Antibody variants against the response regulatory domain of RcsC

The site on the response regulatory domain of the Escherichia coli sensor histidine kinase RcsC poses a mixed chemical problem. One helix exposes proline, isoleucine and leucine right beside arginine and aspartate, with loops and a strand nearby. An antibody Fv has to cover the nonpolar side chains while giving partners to opposite charges that lie a single turn apart.

Target sequence: MILVVDDHPINRRLLADQLGSLGYQCKTANDGVDALNVLSKNHIDIVLSDVNMPNMDGYRLTQRIRQLGLTLPVIGVTANALAEEKQRCLESGMDSCLSKPVTLDVIKQTLTLYA

Starting Fv: VH: EVQLVESGGGLVQPGGSLRLSCAASGFTLSDYSTNWVRQAPGKGLEWVGEIESLMHGSTTHYAESVKGRFTISRDDSKNSLYLQMNSLKTEDTAVYYCARRPLLVADGYGYRNLEAPWGQGTTVTVSS VL: DIVMTQTPLSLSVTPGQPASISCKSSQSYNYSDYLMYINWVLQKPGQSPQRLIYEASKRDSGVPDRFSGSGSGTDFTLKISRVEAEDVGVYYCMQTAEGFTFGQGTKLEIK

Predicted complex (target, then binder):
Amino acid sequence: MILVVDDHPINRRLLADQLGSLGYQCKTANDGVDALNVLSKNHIDIVLSDVNMPNMDGYRLTQRIRQLGLTLPVIGVTANALAEEKQRCLESGMDSCLSKPVTLDVIKQTLTLYA
Amino acid sequence: EVQLVESGGGLVQPGGSLRLSCAASGFTLSDYSTNWVRQAPGKGLEWVGEIESLMHGSTTHYAESVKGRFTISRDDSKNSLYLQMNSLKTEDTAVYYCARRPLLVADGYGYRNLEAPWGQGTTVTVSS
Amino acid sequence: DIVMTQTPLSLSVTPGQPASISCKSSQSYNYSDYLMYINWVLQKPGQSPQRLIYEASKRDSGVPDRFSGSGSGTDFTLKISRVEAEDVGVYYCMQTAEGFTFGQGTKLEIK
Repeated sequence: MILVVDDHPINRRLLADQLGSLGYQCKTANDGVDALNVLSKNHIDIVLSDVNMPNMDGYRLTQRIRQLGLTLPVIGVTANALAEEKQRCLESGMDSCLSKPVTLDVIKQTLTLYA
Repeated sequence: EVQLVESGGGLVQPGGSLRLSCAASGFTLSDYSTNWVRQAPGKGLEWVGEIESLMHGSTTHYAESVKGRFTISRDDSKNSLYLQMNSLKTEDTAVYYCARRPLLVADGYGYRNLEAPWGQGTTVTVSS
Repeated sequence: DIVMTQTPLSLSVTPGQPASISCKSSQSYNYSDYLMYINWVLQKPGQSPQRLIYEASKRDSGVPDRFSGSGSGTDFTLKISRVEAEDVGVYYCMQTAEGFTFGQGTKLEIK
């Protein structure tokens, strides 16, 4: 079960469709607060989270997940693929970062590493 | 052949209830998101709600105008979609269609467009 | 909520002449993969809706090549190069990313 976290309705739908095509079950959330609620009610194996979101962004979401003692993979999604942004993702406790737009091949390759 | 057939429409008084059915053939309903769409006399198409695929947890979503009154369900053994309509109002008078979300992502070929059939519709009239 | 806004709402066209319908979305479809959620639908008089265009620009099976779709971002266009009598009906632009949202419809009539 993969949790997709993104406040952009089209990108959230695209990621869910990409995951479905690869045979992964998923749930969605529209920000970090919503994502924590989904995590509290469901067994989630991987979090795929946009970095930039209202209410609670992906960095704070990840910090909160780690503060709760959860060690599941958290993969960030960012519009900015620079090395500095990758470092910020890692410092927040994310396991890796992907650049938008995320392609089907990139998702497939990334999930093979953590499945 | 992929087909959707709506049924269960009729005349009902305000405050009444009605259950619509949508029978699918040529594909497995639970593999897709399926939607209810309605059209009031002389008006445009209006989305009513959806039920997502089994893979996406069969989650339901509703238009604000019907939340709390309408319930979408799916019976996988009958390959059928249902719309339970309660507390009906005159503004719910419409032809009701079921429609499959037409997207299936093909392995190795990118996104594959699917046939997007619309049923013939079933008419609901809410009148005192 | 994604809002789709069509112009014009009504079109009266002499047979053989071109027609153009515009659709504006409240959300930007700025990546090519997002376009898979943009469709055009025709409802002929007394019939159920039928899809004409998928992925913003691709014709559905059996749709004549006089129909063409284009656009990205917030702006989408359906063009008919030579209107025929059988093209009469109401045209809707449609998004499928967040429920199904339709434009108001454009009624095409023959002059």

Residues are numbered sequentially along each chain, without an antibody numbering scheme. Every structure and effect here is computed, and none has been confirmed by experiment. Each design is compared with the parent, meaning the best design so far.

I expect heavy-chain M55→K/H56→V to weaken binding greatly. In the parent's CDR-H2, M55 lies against target G23, Y24 and Q25, while H56 touches target A16 and C26 and hydrogen-bonds to the A16 backbone. The variant has no reliable pose, so the role of each substitution is unclear.

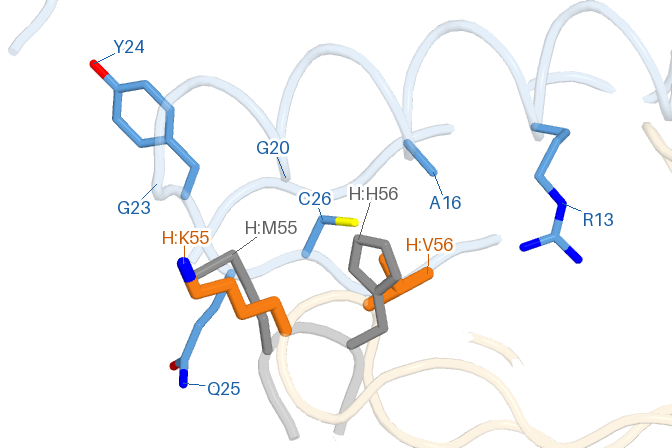
Heavy-chain M55→K/H56→V near target A16 and G23 to C26, with old side chains gray, new ones orange and target residues blue. The close-ups each come from a single predicted structure, whose polar contacts are dashed; the text counts only contacts that most of the models share.

The light-chain Q27→Y/Y31→M/Y37→Q variant shows far poorer predicted binding. In the parent's CDR-L1, Q27 grazes the target and Y31 rests on target P101. Y37 covers target I10, R13 and L14 and hydrogen-bonds to D17 and the L14 backbone. Losing that ring is a plausible cost, but the new pose is too uncertain to tell.

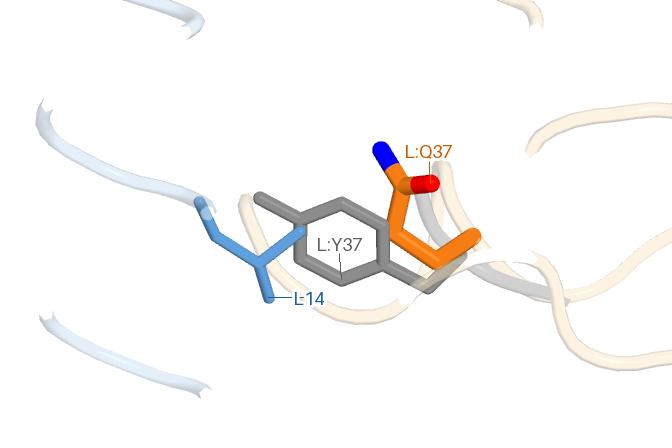
Light-chain Y37→Q near target L14, with the parent laid onto the new pose.

Per the model, heavy-chain V105→N with light-chain Y34→I/M36→I lowers affinity. Light-chain I34 still meets target I10 and L14, but loses the tyrosine's packing and hydrogen bond with target N11. The other new side chains only brush the target, which makes position 34 the likeliest cause.

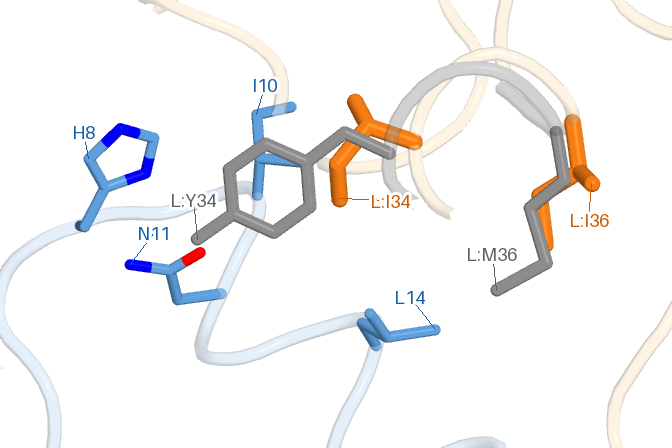
Light-chain Y34→I/M36→I beside target H8, I10, N11 and L14.

My prediction is that heavy-chain M55→P with light-chain Y34→M weakens binding sharply. The substitutions remove the methionine lying along target G23 to Q25 and the hydroxyl available to target N11. The model cannot place this variant with confidence, and the starting Fv remains the parent.

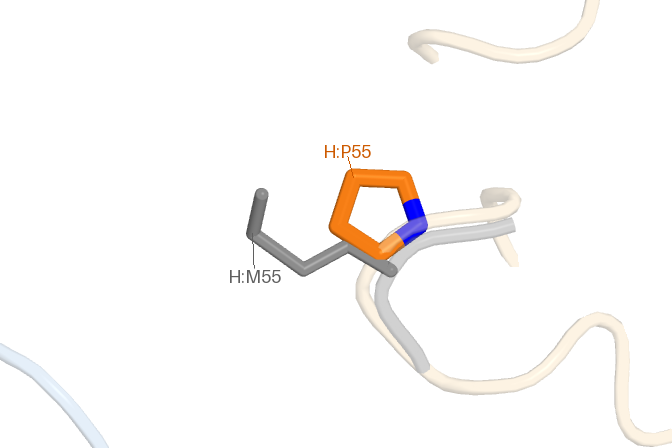
Heavy-chain M55→P, with the parent laid onto the new pose and no target residue close enough to draw.

The variant with heavy-chain H56→N and light-chain Y31→W shows much poorer computed binding. It shortens the side chain that reaches target A16 and enlarges the ring on target P101. Either could spoil the fit, but there is no dependable pose to inspect.

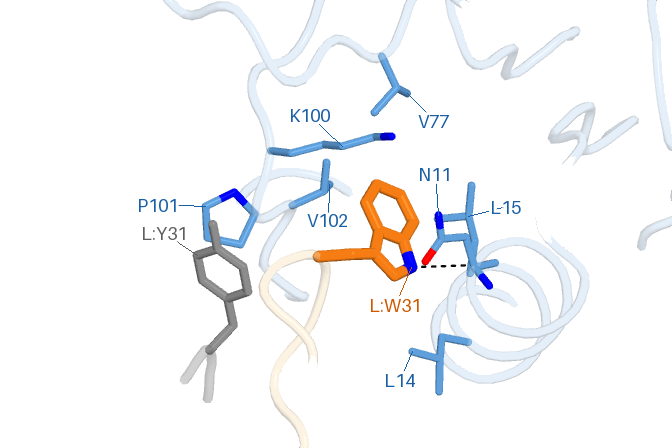
Light-chain Y31→W near target L14, K100 and P101, with the parent laid onto the new pose.

Per the model, heavy-chain H56→L/Y111→L with light-chain D33→E boosts affinity. Heavy-chain L56 keeps the contact with target A16 and C26 without the hydrogen bond. In CDR-H3, L111 gives up a hydrogen bond to target Q18 but lies against both D17 and Q18. The longer light-chain E33 reaches target P101 as well as L14. Broader packing may outweigh the lost bonds, and all three substitutions carry forward.

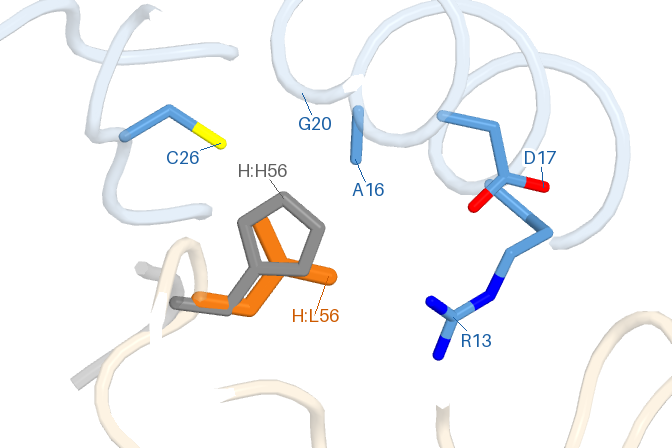
Heavy-chain H56→L beside target R13, A16, D17 and C26.

I expect heavy-chain Y109→N/G110→R to strengthen binding. Y109 has no lasting contact, whereas N109 settles against target T103 and D105, pairs its backbone with that of target L104, and hydrogen-bonds to the D105 backbone. R110, like the glycine, only skims target L104. The new anchorage for CDR-H3 seems the likely reason, though the substitutions are not separated. This design becomes the parent.

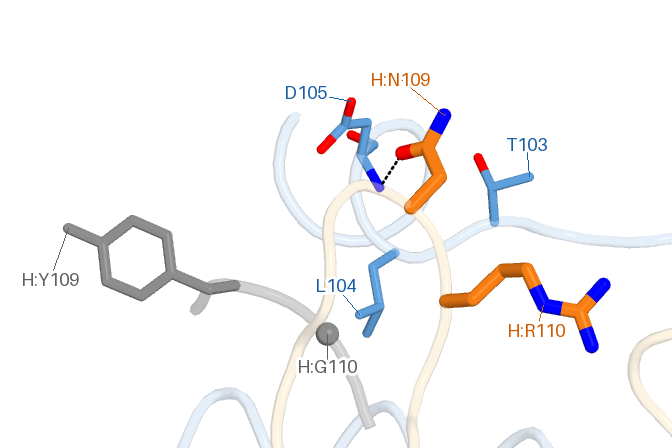
Heavy-chain Y109→N/G110→R near target T103, L104 and D105, with the parent laid onto the new pose.

The heavy-chain N109→S/L111→W variant shows essentially unchanged predicted binding. S109 holds on only through a hydrogen bond to target D105, and W111 keeps target Q18 and L104 but leaves D17. Gains elsewhere, including a salt bridge from heavy-chain R101 to target D17, may compensate. The parent stays.

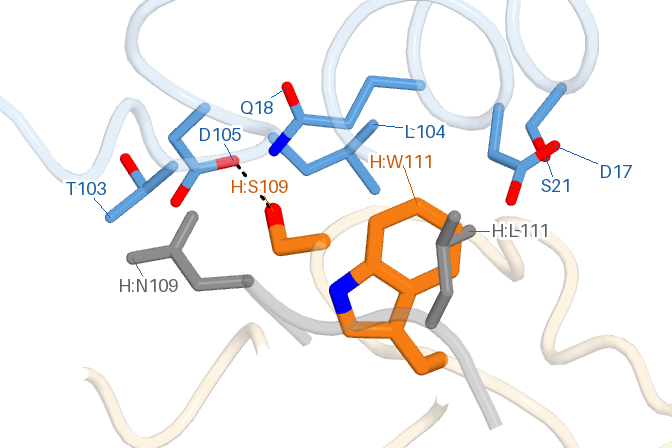
Heavy-chain N109→S/L111→W beside target D17, Q18, L104 and D105.

Per the model, heavy-chain M55→K/L56→V probably lowers affinity. K55 retains target Q25 and a backbone hydrogen bond with C26 but lets go of G23 and Y24, while V56 merely grazes C26. Light-chain E98 also loses its salt bridge to target R12. Thinner contact overall may account for the apparent decline.

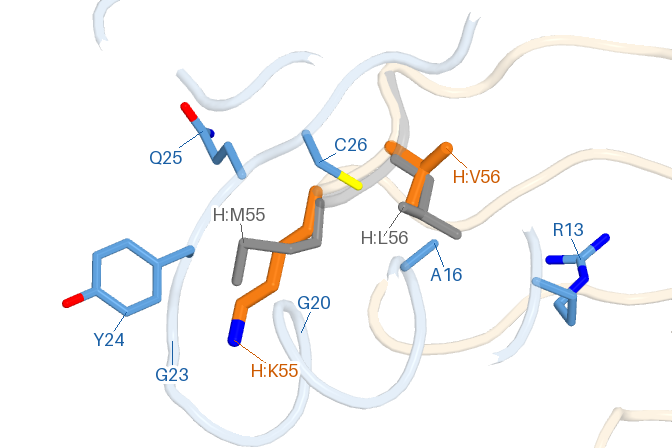
Heavy-chain M55→K/L56→V beside target A16 and G23 to C26.

My prediction is that heavy-chain M55→K/L56→N weakens binding. Here K55 touches only target Q25, without the backbone bond to C26, and N56 makes little contact. The salt bridge from heavy-chain E52 to target R13 and the backbone bond from heavy-chain N109 to target L104 also disappear, suggesting a disturbance beyond the substituted positions.

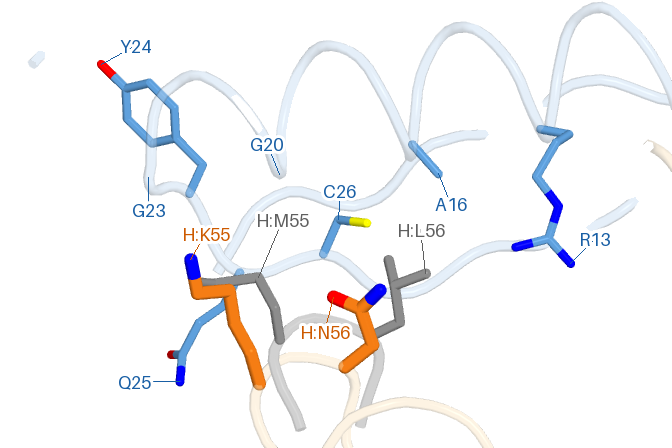
Heavy-chain M55→K/L56→N beside target A16 and G23 to C26.

The variant with heavy-chain L56→R and light-chain Y29→F shows slightly better predicted binding. Where leucine hardly engages, R56 lies on target A16 and forms a salt bridge with D17. It also approaches the like charge of target R13, which may limit the gain. Light-chain F29 covers target I10 as the tyrosine does. Both substitutions pass into the new parent.

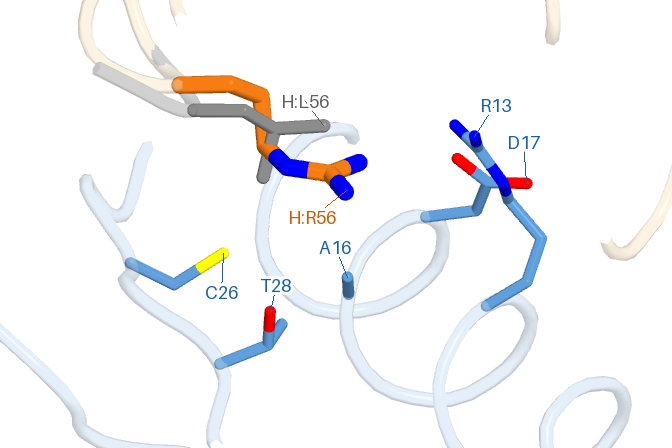
Heavy-chain L56→R beside target R13, A16 and D17.

Per the model, heavy-chain M55→K with light-chain E98→D hardly alters affinity. K55 loses target G23 and Y24 but gains a backbone bond with C26, and D98 in CDR-L3 still sits on target P9. Lysine is tolerated here, so the earlier losses with it may owe more to position 56. The parent is retained.

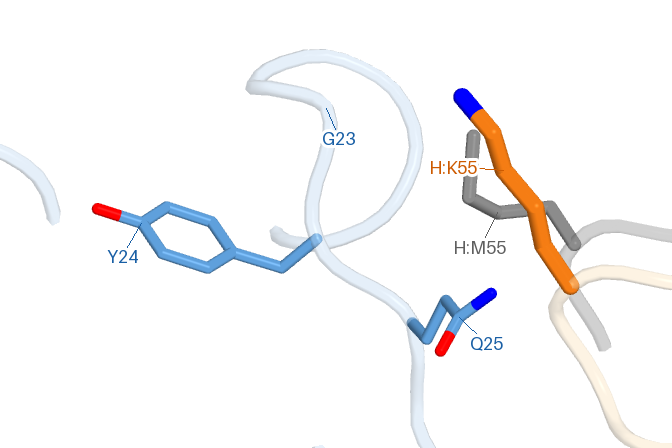
Heavy-chain M55→K beside target G23, Y24 and Q25.

I expect heavy-chain S33→D with light-chain E98→D to leave binding about the same. In CDR-H1, D33 replaces an unengaged serine and forms a salt bridge to target R13, but heavy-chain E52 loses its own. One acid seems simply to replace another. Light-chain D98 again keeps target P9, and neither substitution carries forward.

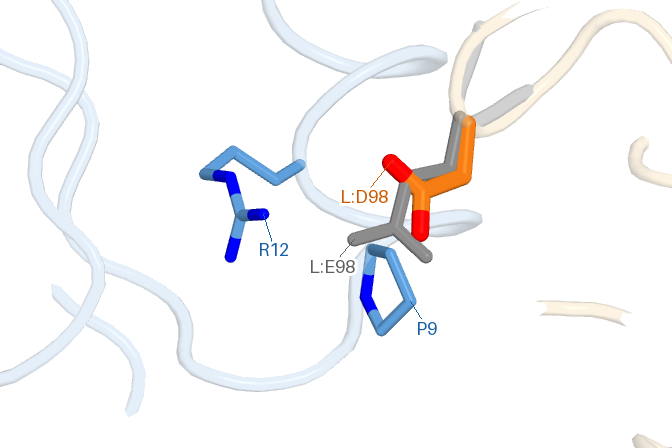
Light-chain E98→D beside target P9 and R12.

The light-chain F29→L/Y34→L variant shows far poorer modelled binding. L29 still meets target I10. L34 keeps target I10 and L14, but loses H8 and N11, including the hydrogen bond. An aliphatic side chain appears to do only part of the tyrosine's job, although losing the ring at 29 may also matter.

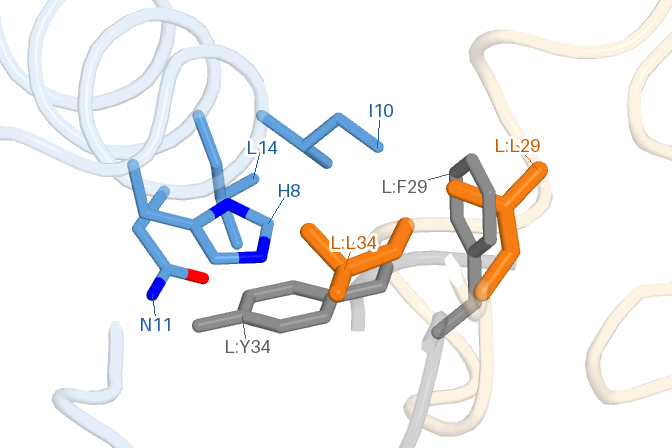
Light-chain F29→L/Y34→L beside target H8, I10, N11 and L14.

Per the model, heavy-chain R56→K/A106→P with light-chain E33→G lowers affinity. Heavy-chain K56 reproduces the arginine's contacts, and P106 gains one with target S21. Light-chain G33, having no side chain, gives up target P101 and most of the contact with L14. That is the most visible loss, but proline and glycine could also change how their loops behave.

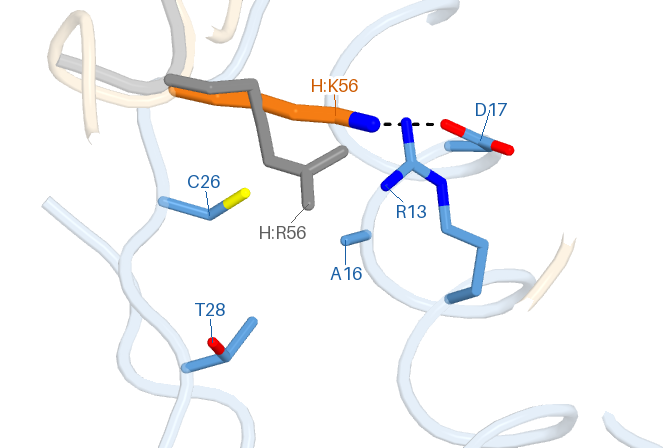
Heavy-chain R56→K beside target R13, A16 and D17.

My prediction is that heavy-chain E50→D/M55→P leaves binding roughly unchanged. The shorter D50 loses the salt bridge to target R13, and P55 trades the methionine's packing for a light touch on target Q25 and C26. The contacts do not explain why this costs so little. The parent stays.

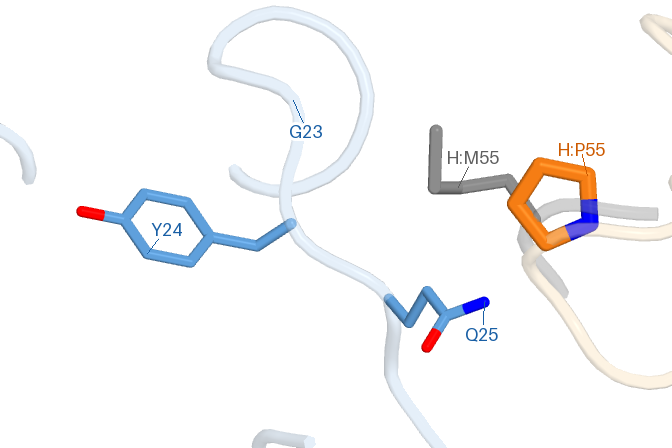
Heavy-chain M55→P beside target G23, Y24 and Q25.

The variant with heavy-chain G108→N and light-chain Y34→N shows poorer computed binding. Light-chain N34 keeps target I10 and the hydrogen bond to N11 but no longer covers H8 or L14, suggesting that the bond cannot stand in for the ring. Heavy-chain N108 loses the glycine's faint contacts, and heavy-chain E50 and E52 lose their salt bridges to target R13, so the cause may be shared.

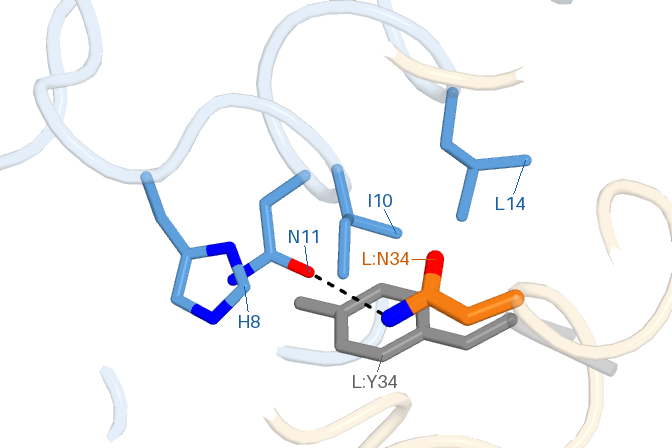
Light-chain Y34→N beside target H8, I10, N11 and L14.

Per the model, heavy-chain A106→M with light-chain Y31→L/E33→F lowers affinity greatly. Heavy-chain M106 gains packing with target L22 and L104, and light-chain F33 adds target T103. However, light-chain L31 largely withdraws from target K100 and P101, and heavy-chain N109 loses its backbone bond to target L104. The added hydrophobic bulk may displace more useful contacts.

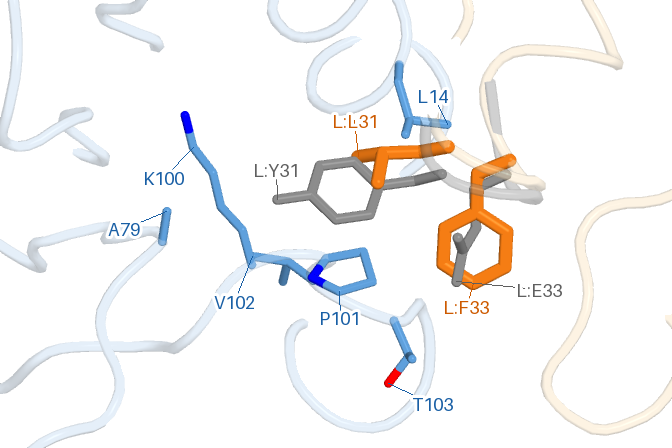
Light-chain Y31→L/E33→F beside target L14, K100, P101 and T103.

I expect light-chain Q27→Y/Y31→I/Y37→D to weaken binding severely. In the parent, Q27 rests on target P9, Y31 on target K100 and P101, and Y37 across the target helix. An aspartate at 37 could repel target D17, the tyrosine's hydrogen-bond partner, but without a trustworthy pose this remains an inference.

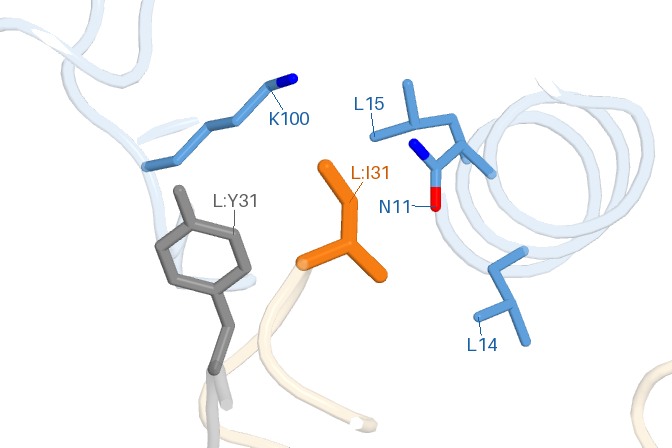
Light-chain Y31→I near target N11, L14, L15 and K100, with the parent laid onto the new pose.

The best design overall carries heavy-chain H56→R/Y109→N/G110→R/Y111→L and light-chain Y29→F/D33→E. Its predicted binding is far better than that of the starting Fv, and its interface is modelled with confidence.

Final Fv: VH: EVQLVESGGGLVQPGGSLRLSCAASGFTLSDYSTNWVRQAPGKGLEWVGEIESLMRGSTTHYAESVKGRFTISRDDSKNSLYLQMNSLKTEDTAVYYCARRPLLVADGNRLRNLEAPWGQGTTVTVSS VL: DIVMTQTPLSLSVTPGQPASISCKSSQSFNYSEYLMYINWVLQKPGQSPQRLIYEASKRDSGVPDRFSGSGSGTDFTLKISRVEAEDVGVYYCMQTAEGFTFGQGTKLEIK

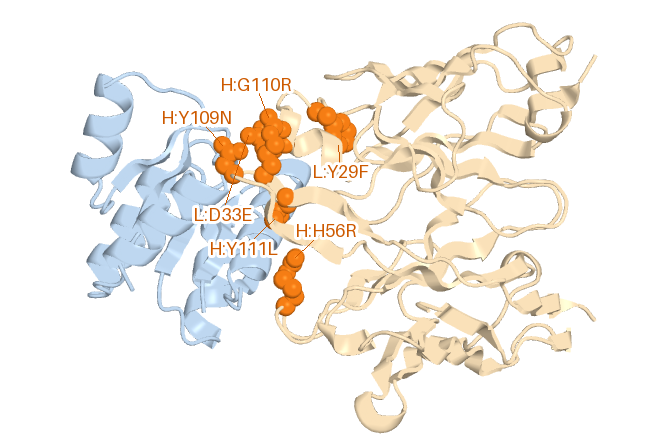
The whole final complex, with the target pale blue, the Fv pale orange and side chains that differ from the start as orange spheres.

The predictions favor an aromatic CDR-L1 over the target's nonpolar patch. Light-chain Y34 and Y37 cover target I10 and L14 while hydrogen-bonding to N11 and D17, respectively, and light-chain Y31 rests on target K100 and P101. Every design that replaces one of these tyrosines fares worse, though always alongside other substitutions. Light-chain position 29 accepts phenylalanine or tyrosine, and glutamate at 33 has the length to span target L14 and P101.

On the heavy chain, the predictions favor acidic partners for target R13, with some freedom in their placement, and an arginine at 56 that reaches target D17. They also favor a small polar residue at 109, asparagine or serine, beside target D105, and a nonpolar one at 111 against target Q18. Heavy-chain position 55 appears permissive. The changes to avoid, by these predictions, are replacing the light-chain rings with aliphatic or small polar side chains, putting valine or asparagine at heavy-chain 56 or glycine at light-chain 33, and adding hydrophobic bulk at the expense of existing contacts.